# A minibinder against a tRNA wybutosine-synthesis domain-containing protein

The target is a eukaryotic tRNA wybutosine-synthesis domain-containing protein.

Target sequence: MRDKRQRTVYRLTLVNDWNVAEVEQYAKLVDIGKPDFIEIKGVTYCGTNDASSLTIKSVPYHNEVRAFGEKLCSLKEEYGLACEHEHSLSILLARKDRFYKEGSWHTWIDYDKFQRLVKSGERFGAEDYMVETPSWAVWDAKEKGFDPAETRFRKVRNHPGKSPPAQPKEPVSA

Starting binder sequence: QHLIFYVDPDSPFPLGVPPYIDIALYKDGSAAVEVIDNTGPEETRTSKNFDSREDLEDFLRSL

All structures and binding effects described here are inferred by computation, not observed in experiments.

## The Phe13 loop and the end of the first strand

The first variant makes two substitutions in a binder loop, Phe13Arg and Pro14Ile, and predicted binding is reduced. In the starting design, Phe13 nestles among target Glu39, Cys83, Glu84, His85, Ser90, Ile91 and Leu92, while Pro14 lies against target Trp108 and Ile109. Neither replacement holds a lasting contact, and the binder shifts. The site probably prefers an aromatic ring to a flexible, charged side chain, though the two effects cannot be separated. The starting sequence remains the working design.

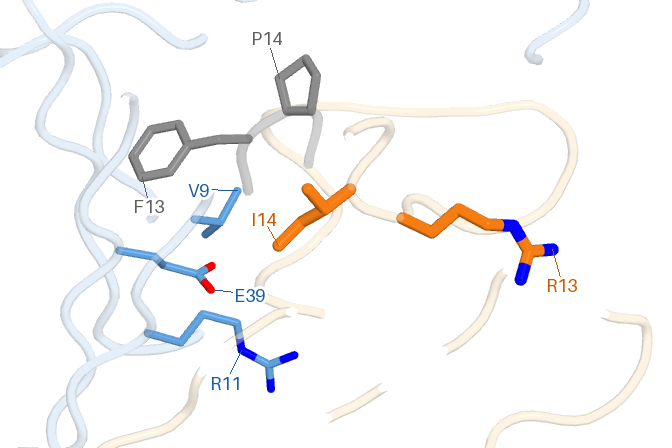
Phe13Arg and Pro14Ile, with the old binder laid onto the new pose, old side chains in gray, new ones in orange, and target Val9, Arg11 and Glu39 in blue. These views use one predicted model apiece and draw its polar contacts as dashes; the description keeps to bonds found in a majority of the models.

Leu25Gln, in the binder's first strand, also reduces predicted binding. The leucine rests on target Gln25, Tyr26 and Leu29. Glutamine keeps the backbone hydrogen bond to Tyr26 and still touches Tyr26 and Leu29, but loses target Gln25. A polar amide seems a poorer match for this largely hydrophobic helix surface.

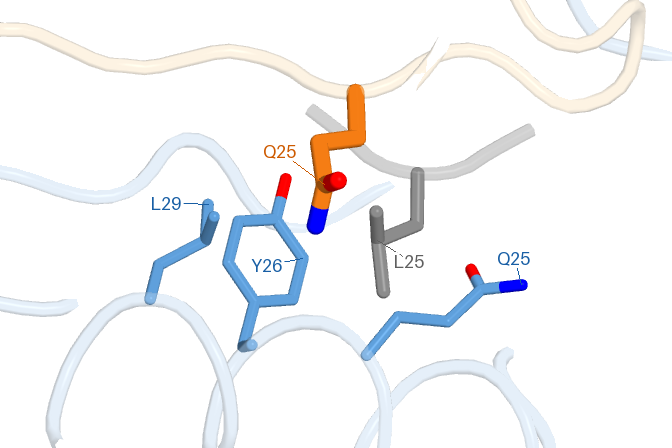
Leu25Gln beside target Gln25, Tyr26 and Leu29.

With Gln1Met, Leu25Tyr and Lys27Leu together, predicted binding is greatly reduced. The binder can no longer be placed reliably, so the new contacts are unknown. Its Gln1 had no stable partner, whereas Lys27 made a salt bridge with target Glu22 and a hydrogen bond to the backbone of target Asp17. A leucine side chain can make neither, and tyrosine may be too bulky at position 25.

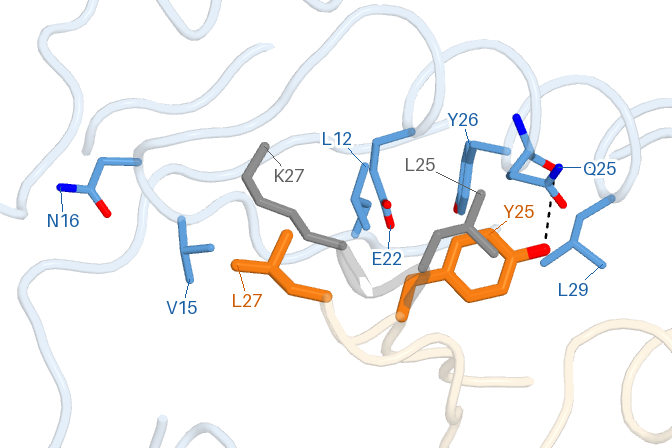
Leu25Tyr and Lys27Leu, with target residues including Glu22, Gln25, Tyr26 and Leu29.

Pro14Asn leaves predicted binding essentially unchanged. Asparagine stays on target Trp108, trades Ile109 for Tyr111, and gives up the backbone hydrogen bond to target Arg7. The pose moves, bringing binder Leu15 against target Phe37 and Leu92. Gains and losses appear to balance, and the working design keeps its proline.

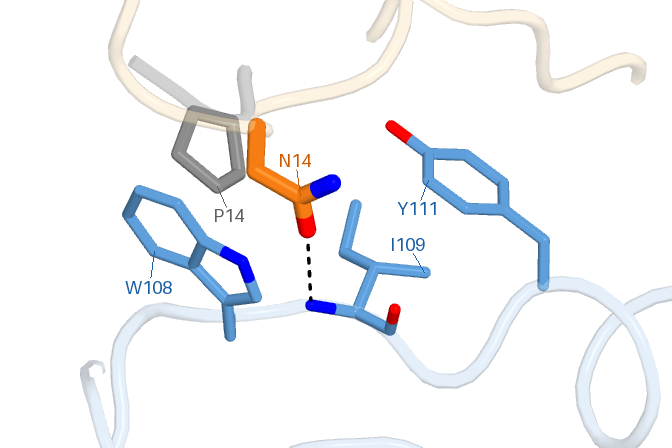
Pro14Asn near target Trp108, Ile109 and Tyr111, with the old binder laid onto the new pose.

## The paired strands and the charged contacts

Combining Pro12Ile with Ile21Glu sharply reduces predicted binding. In the binder's loop, position 12 keeps target His85 but loses Ser90. In the strand, Glu21 still pairs its backbone with target Val9 and Arg11 and lies on Tyr10, as isoleucine did. The binder shifts, however, and its Tyr26 leaves target Val15. Partly burying a carboxylate could be costly, as could losing the stiffness of proline.

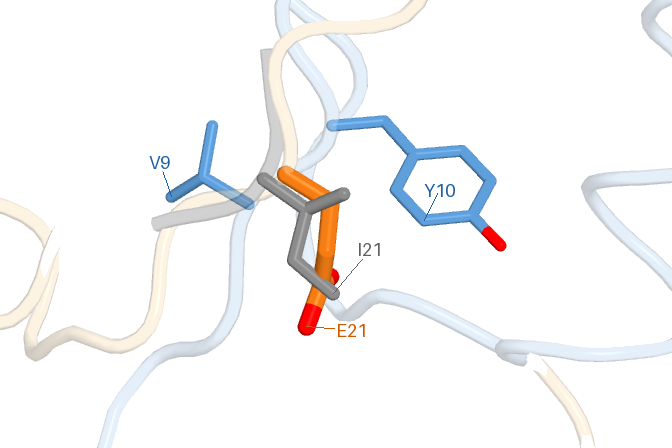
Ile21Glu next to target Val9 and Tyr10.

The next variant carries Asp8Tyr and Pro14Met, and predicted binding is again much reduced. Binder Asp8 formed a salt bridge with target Arg11, where tyrosine offers a hydrogen bond and packing but no charge. Methionine spreads across target Trp108, Ile109 and Tyr111 without proline's backbone bond to Arg7. Since asparagine lost that bond harmlessly, the missing charge pair is a reasonable suspect, although methionine may share the blame.

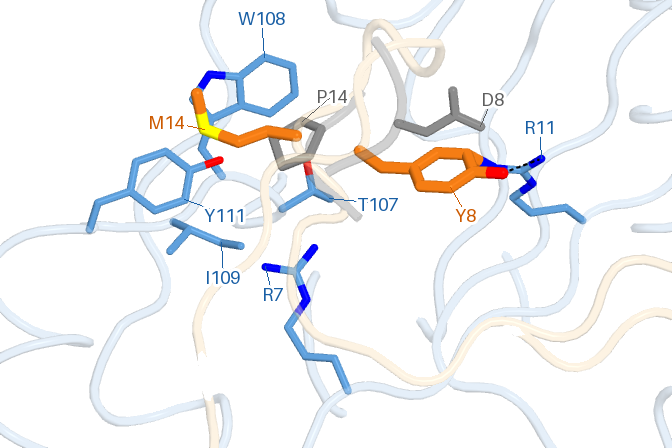
Asp8Tyr and Pro14Met among target Arg7, Arg11, Trp108, Ile109 and Tyr111.

Lys27Asp and Arg61Gln bring a large reduction in predicted binding. Position 61, in the binder's helix, touches target Ile32 with either side chain. At position 27, aspartate finds a hydrogen bond to target Asn16, but loses Asp17 and puts a negative charge near Glu22, the lysine's former partner. Repulsion from this acidic patch is the likeliest explanation.

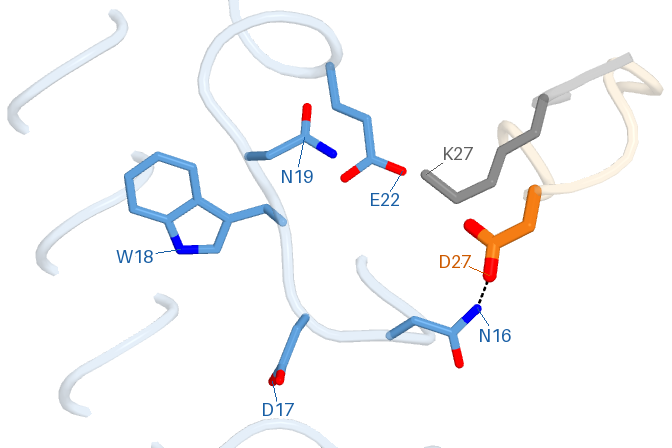
Lys27Asp with target Asn16, Asp17, Trp18, Asn19 and Glu22.

When Glu57Trp is made alone in the binder's helix, predicted binding is strongly reduced. Glutamate lay against target Lys28 and Ile32 and formed a salt bridge with the lysine. Tryptophan forfeits the bridge and reaches target Leu29, while binder Leu56 and Leu60 both lose that residue. The large ring seems to gain its contact at the expense of its neighbors.

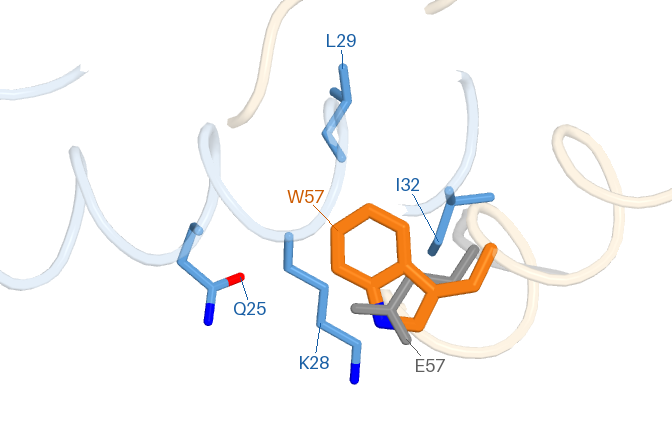
Glu57Trp facing target Gln25, Lys28, Leu29 and Ile32.

## The N-terminal loop and the adjoining strand

Leu15Thr, Ile21Val and Thr39Ser arrive together, and predicted binding is improved. Binder Thr15 keeps the backbone bond to target Arg7 but no longer leans on Arg11, which binder Tyr20 now touches. Val21 stays on target Tyr10 and paired with Arg11, though its bond to Val9 is lost. Binder position 39 has no persistent contact before or after. These changes do not clearly explain the gain. All three substitutions enter the working design.

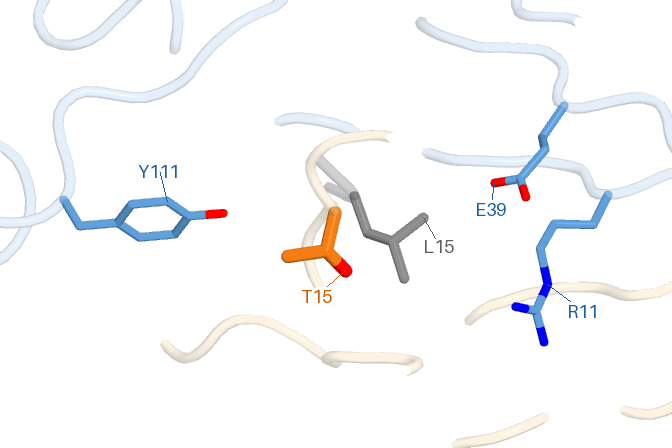
Leu15Thr with target Arg11, Glu39 and Tyr111.

Adding Phe5Leu and Pro19Met improves predicted binding further. Binder Phe5 covered target Ile109, Tyr111, Phe114 and Tyr129, and the smaller leucine keeps Ile109 and Phe114. Met19, like the proline, only grazes target Val9. Nearby, binder Gln1 gains target Gly121 and binder Leu3 gains Val118. Leucine may let the N-terminus settle closer, or removing proline may favor the strand. Both substitutions are carried forward.

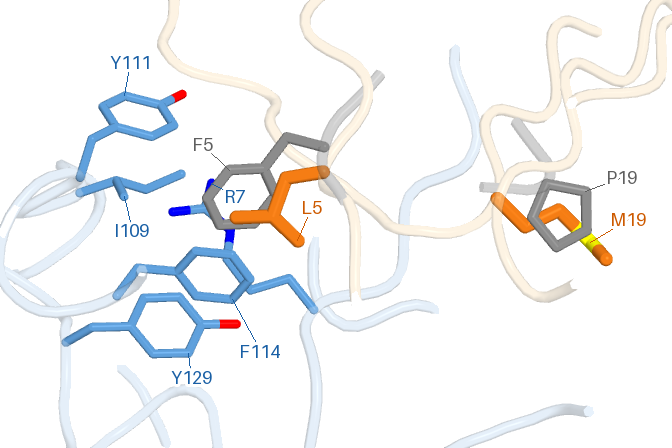
Phe5Leu and Pro19Met with target Arg7, Ile109, Tyr111, Phe114 and Tyr129.

For Gly16Met with Ala24Thr, predicted binding is reduced. Methionine reaches target Ile109, Tyr111 and Phe114, but the glycine's backbone bond to target Arg7 disappears. Threonine sits more fully on target Thr13 than alanine did. The added packing evidently does not compensate, perhaps because the loop relies on a backbone shape that glycine adopts most easily.

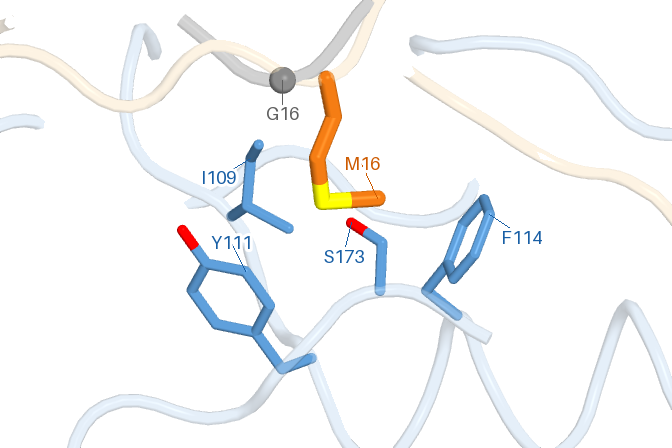
Gly16Met near target Ile109, Tyr111 and Phe114.

Val17Ala, Ala24Arg and Arg53Tyr leave predicted binding about the same. In the binder's loop, Ala17 keeps target Arg7 and Val9 but loses Thr8. Arg24 and Tyr53 turn glancing contacts with target Thr13 and Gln25, respectively, into packing, while binder Lys27 loses its salt bridge to Glu22. The effects may cancel, and none of the substitutions is kept.

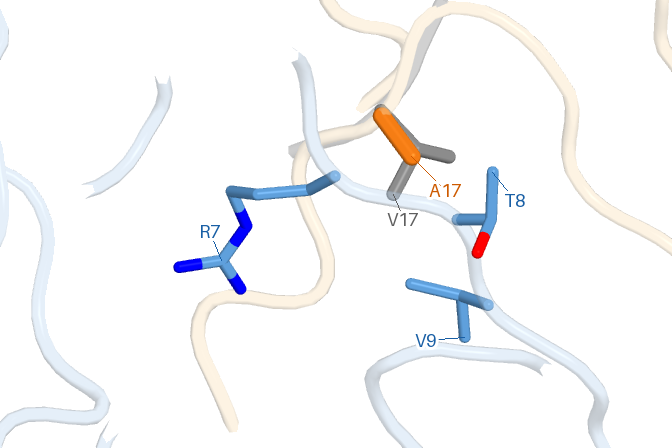
Val17Ala alongside target Arg7, Thr8 and Val9.

Pro14Asn returns, now with Ile4His, and predicted binding is effectively unchanged. Neither residue at binder position 4 engages the target steadily. This time Asn14 retains both the backbone bond to target Arg7 and the contact with Trp108, and adds a hydrogen bond to Tyr111. Meanwhile the binder's N-terminus loses packing against target Val118 and Gly121. Asparagine again looks tolerated, but the working design stays as it is.

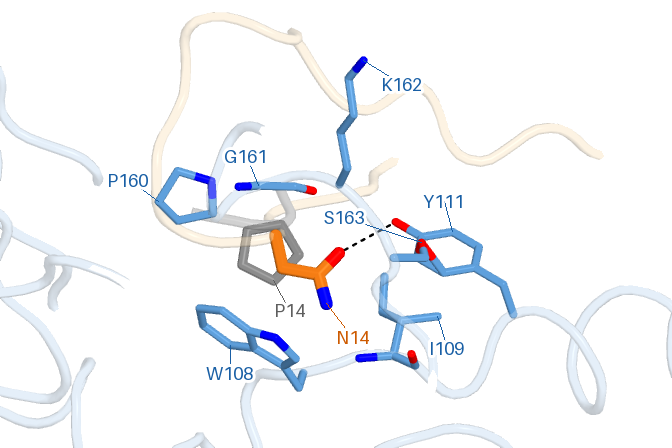
Pro14Asn with target Trp108, Ile109, Tyr111 and the stretch from Pro160 to Ser163.

Pairing Gln1Ala with Val21Ala reduces predicted binding. In the working design, Gln1 hydrogen-bonds to the backbone of target Leu117 and Glu122 and lies against Val118 and Gly121. Alanine merely brushes Val118, and binder Leu3 loses that residue. Ala21 keeps valine's partners, target Tyr10 and Arg11, though a methyl group presumably covers less of the ring. Either truncation could be responsible.

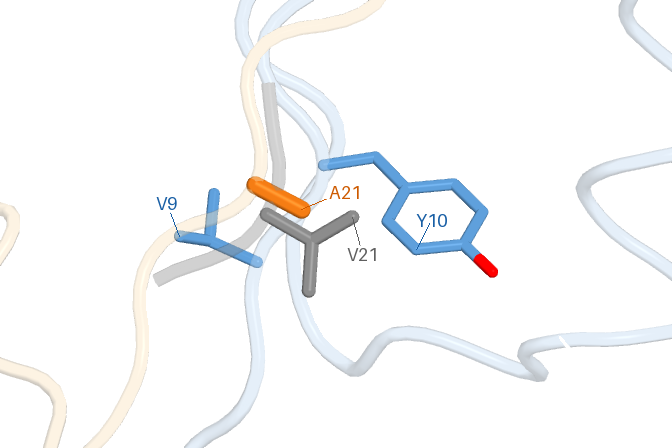
Val21Ala beside target Val9 and Tyr10.

## The strand entrance and the flanking patches

Pro18Gln, just before the binder's first strand, improves predicted binding. Glutamine touches target Gln6 as proline did, and adds a backbone-to-backbone hydrogen bond with Arg7. Binder Met19 and Val21 also gain backbone bonds to target Val9, and Met19 meets target Met1. Proline has no amide hydrogen and restricts the chain, so its removal plausibly lets the strand pairing extend. The substitution joins the working design.

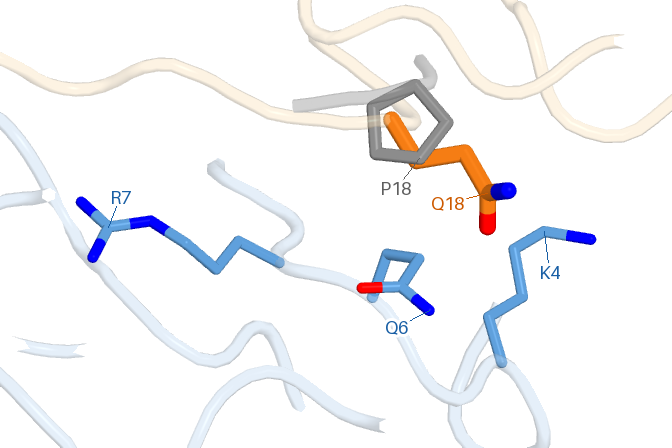
Pro18Gln with target Lys4, Gln6 and Arg7.

With Tyr20Phe, Ser47Gly and Glu57Trp, predicted binding is reduced. Binder Phe20 preserves the tyrosine's contacts with target Val9 and Arg11. Position 47 has no regular target partner, though glycine could loosen the binder's third strand. Trp57 once more exchanges the salt bridge with target Lys28 for contact with Leu29, and its earlier result alone makes it the main suspect.

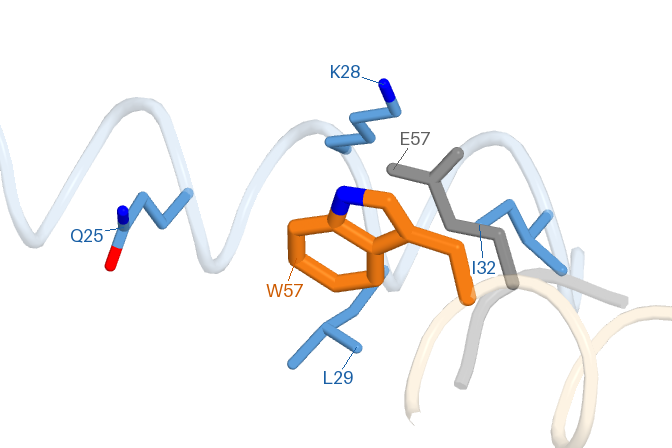
Glu57Trp amid target Gln25, Lys28, Leu29 and Ile32.

Leu5Lys, in the N-terminal loop, reduces predicted binding. Leucine by now rests on target Phe114 and Tyr129, whereas lysine finds no stable contact. The binder shifts, its Ile4 moves onto Phe114, and its Leu3 loses target Phe124. The charged side chain probably prefers solvent to this aromatic patch, and leucine is retained.

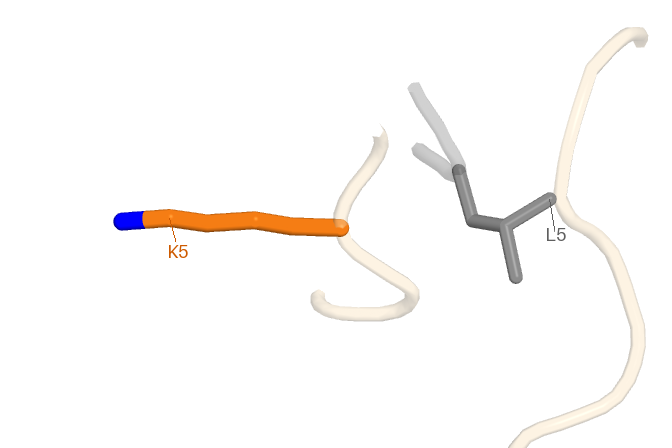
Leu5Lys, with the old binder laid onto the new pose and no target residue close enough to draw.

## The interface as a whole

The best design carries Phe5Leu, Leu15Thr, Pro18Gln, Pro19Met, Ile21Val and Thr39Ser. Its predicted binding is greatly improved over the start, and its interface is modelled with confidence.

Final binder sequence: QHLILYVDPDSPFPTGVQMYVDIALYKDGSAAVEVIDNSGPEETRTSKNFDSREDLEDFLRSL

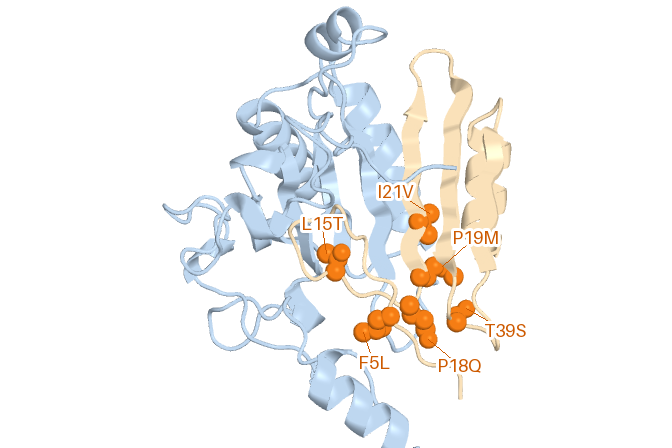
The final complex, with the target in pale blue, the binder in pale orange, and side chains that differ from the start as orange spheres.

The predictions favor a binder whose residues 18 to 23 pair through their backbone with target Arg7, Val9 and Arg11, with no proline at position 18 and a branched hydrophobic residue at 21 over target Tyr10. In the preceding loop, they favor leucine at 5 against target Phe114, phenylalanine at 13 beside target His85 and Leu92, and probably glycine at 16. Position 14 accepts proline or asparagine against target Trp108. On the other flank, binder leucines 25, 56 and 60 gather around target Leu29.

Around this core, the preferred designs match charges: binder Asp8 with target Arg11, Lys27 with target Glu22, and Glu57 with target Lys28. Single substitutions argue against lysine at binder position 5, glutamine at 25 and tryptophan at 57. Combined variants suggest, less firmly, avoiding arginine at 13, acidic residues at 21 or 27, and loss of the acid at 8. Extra packing from a larger side chain is not by itself a sign of better predicted binding, especially when it displaces a salt bridge or a backbone hydrogen bond.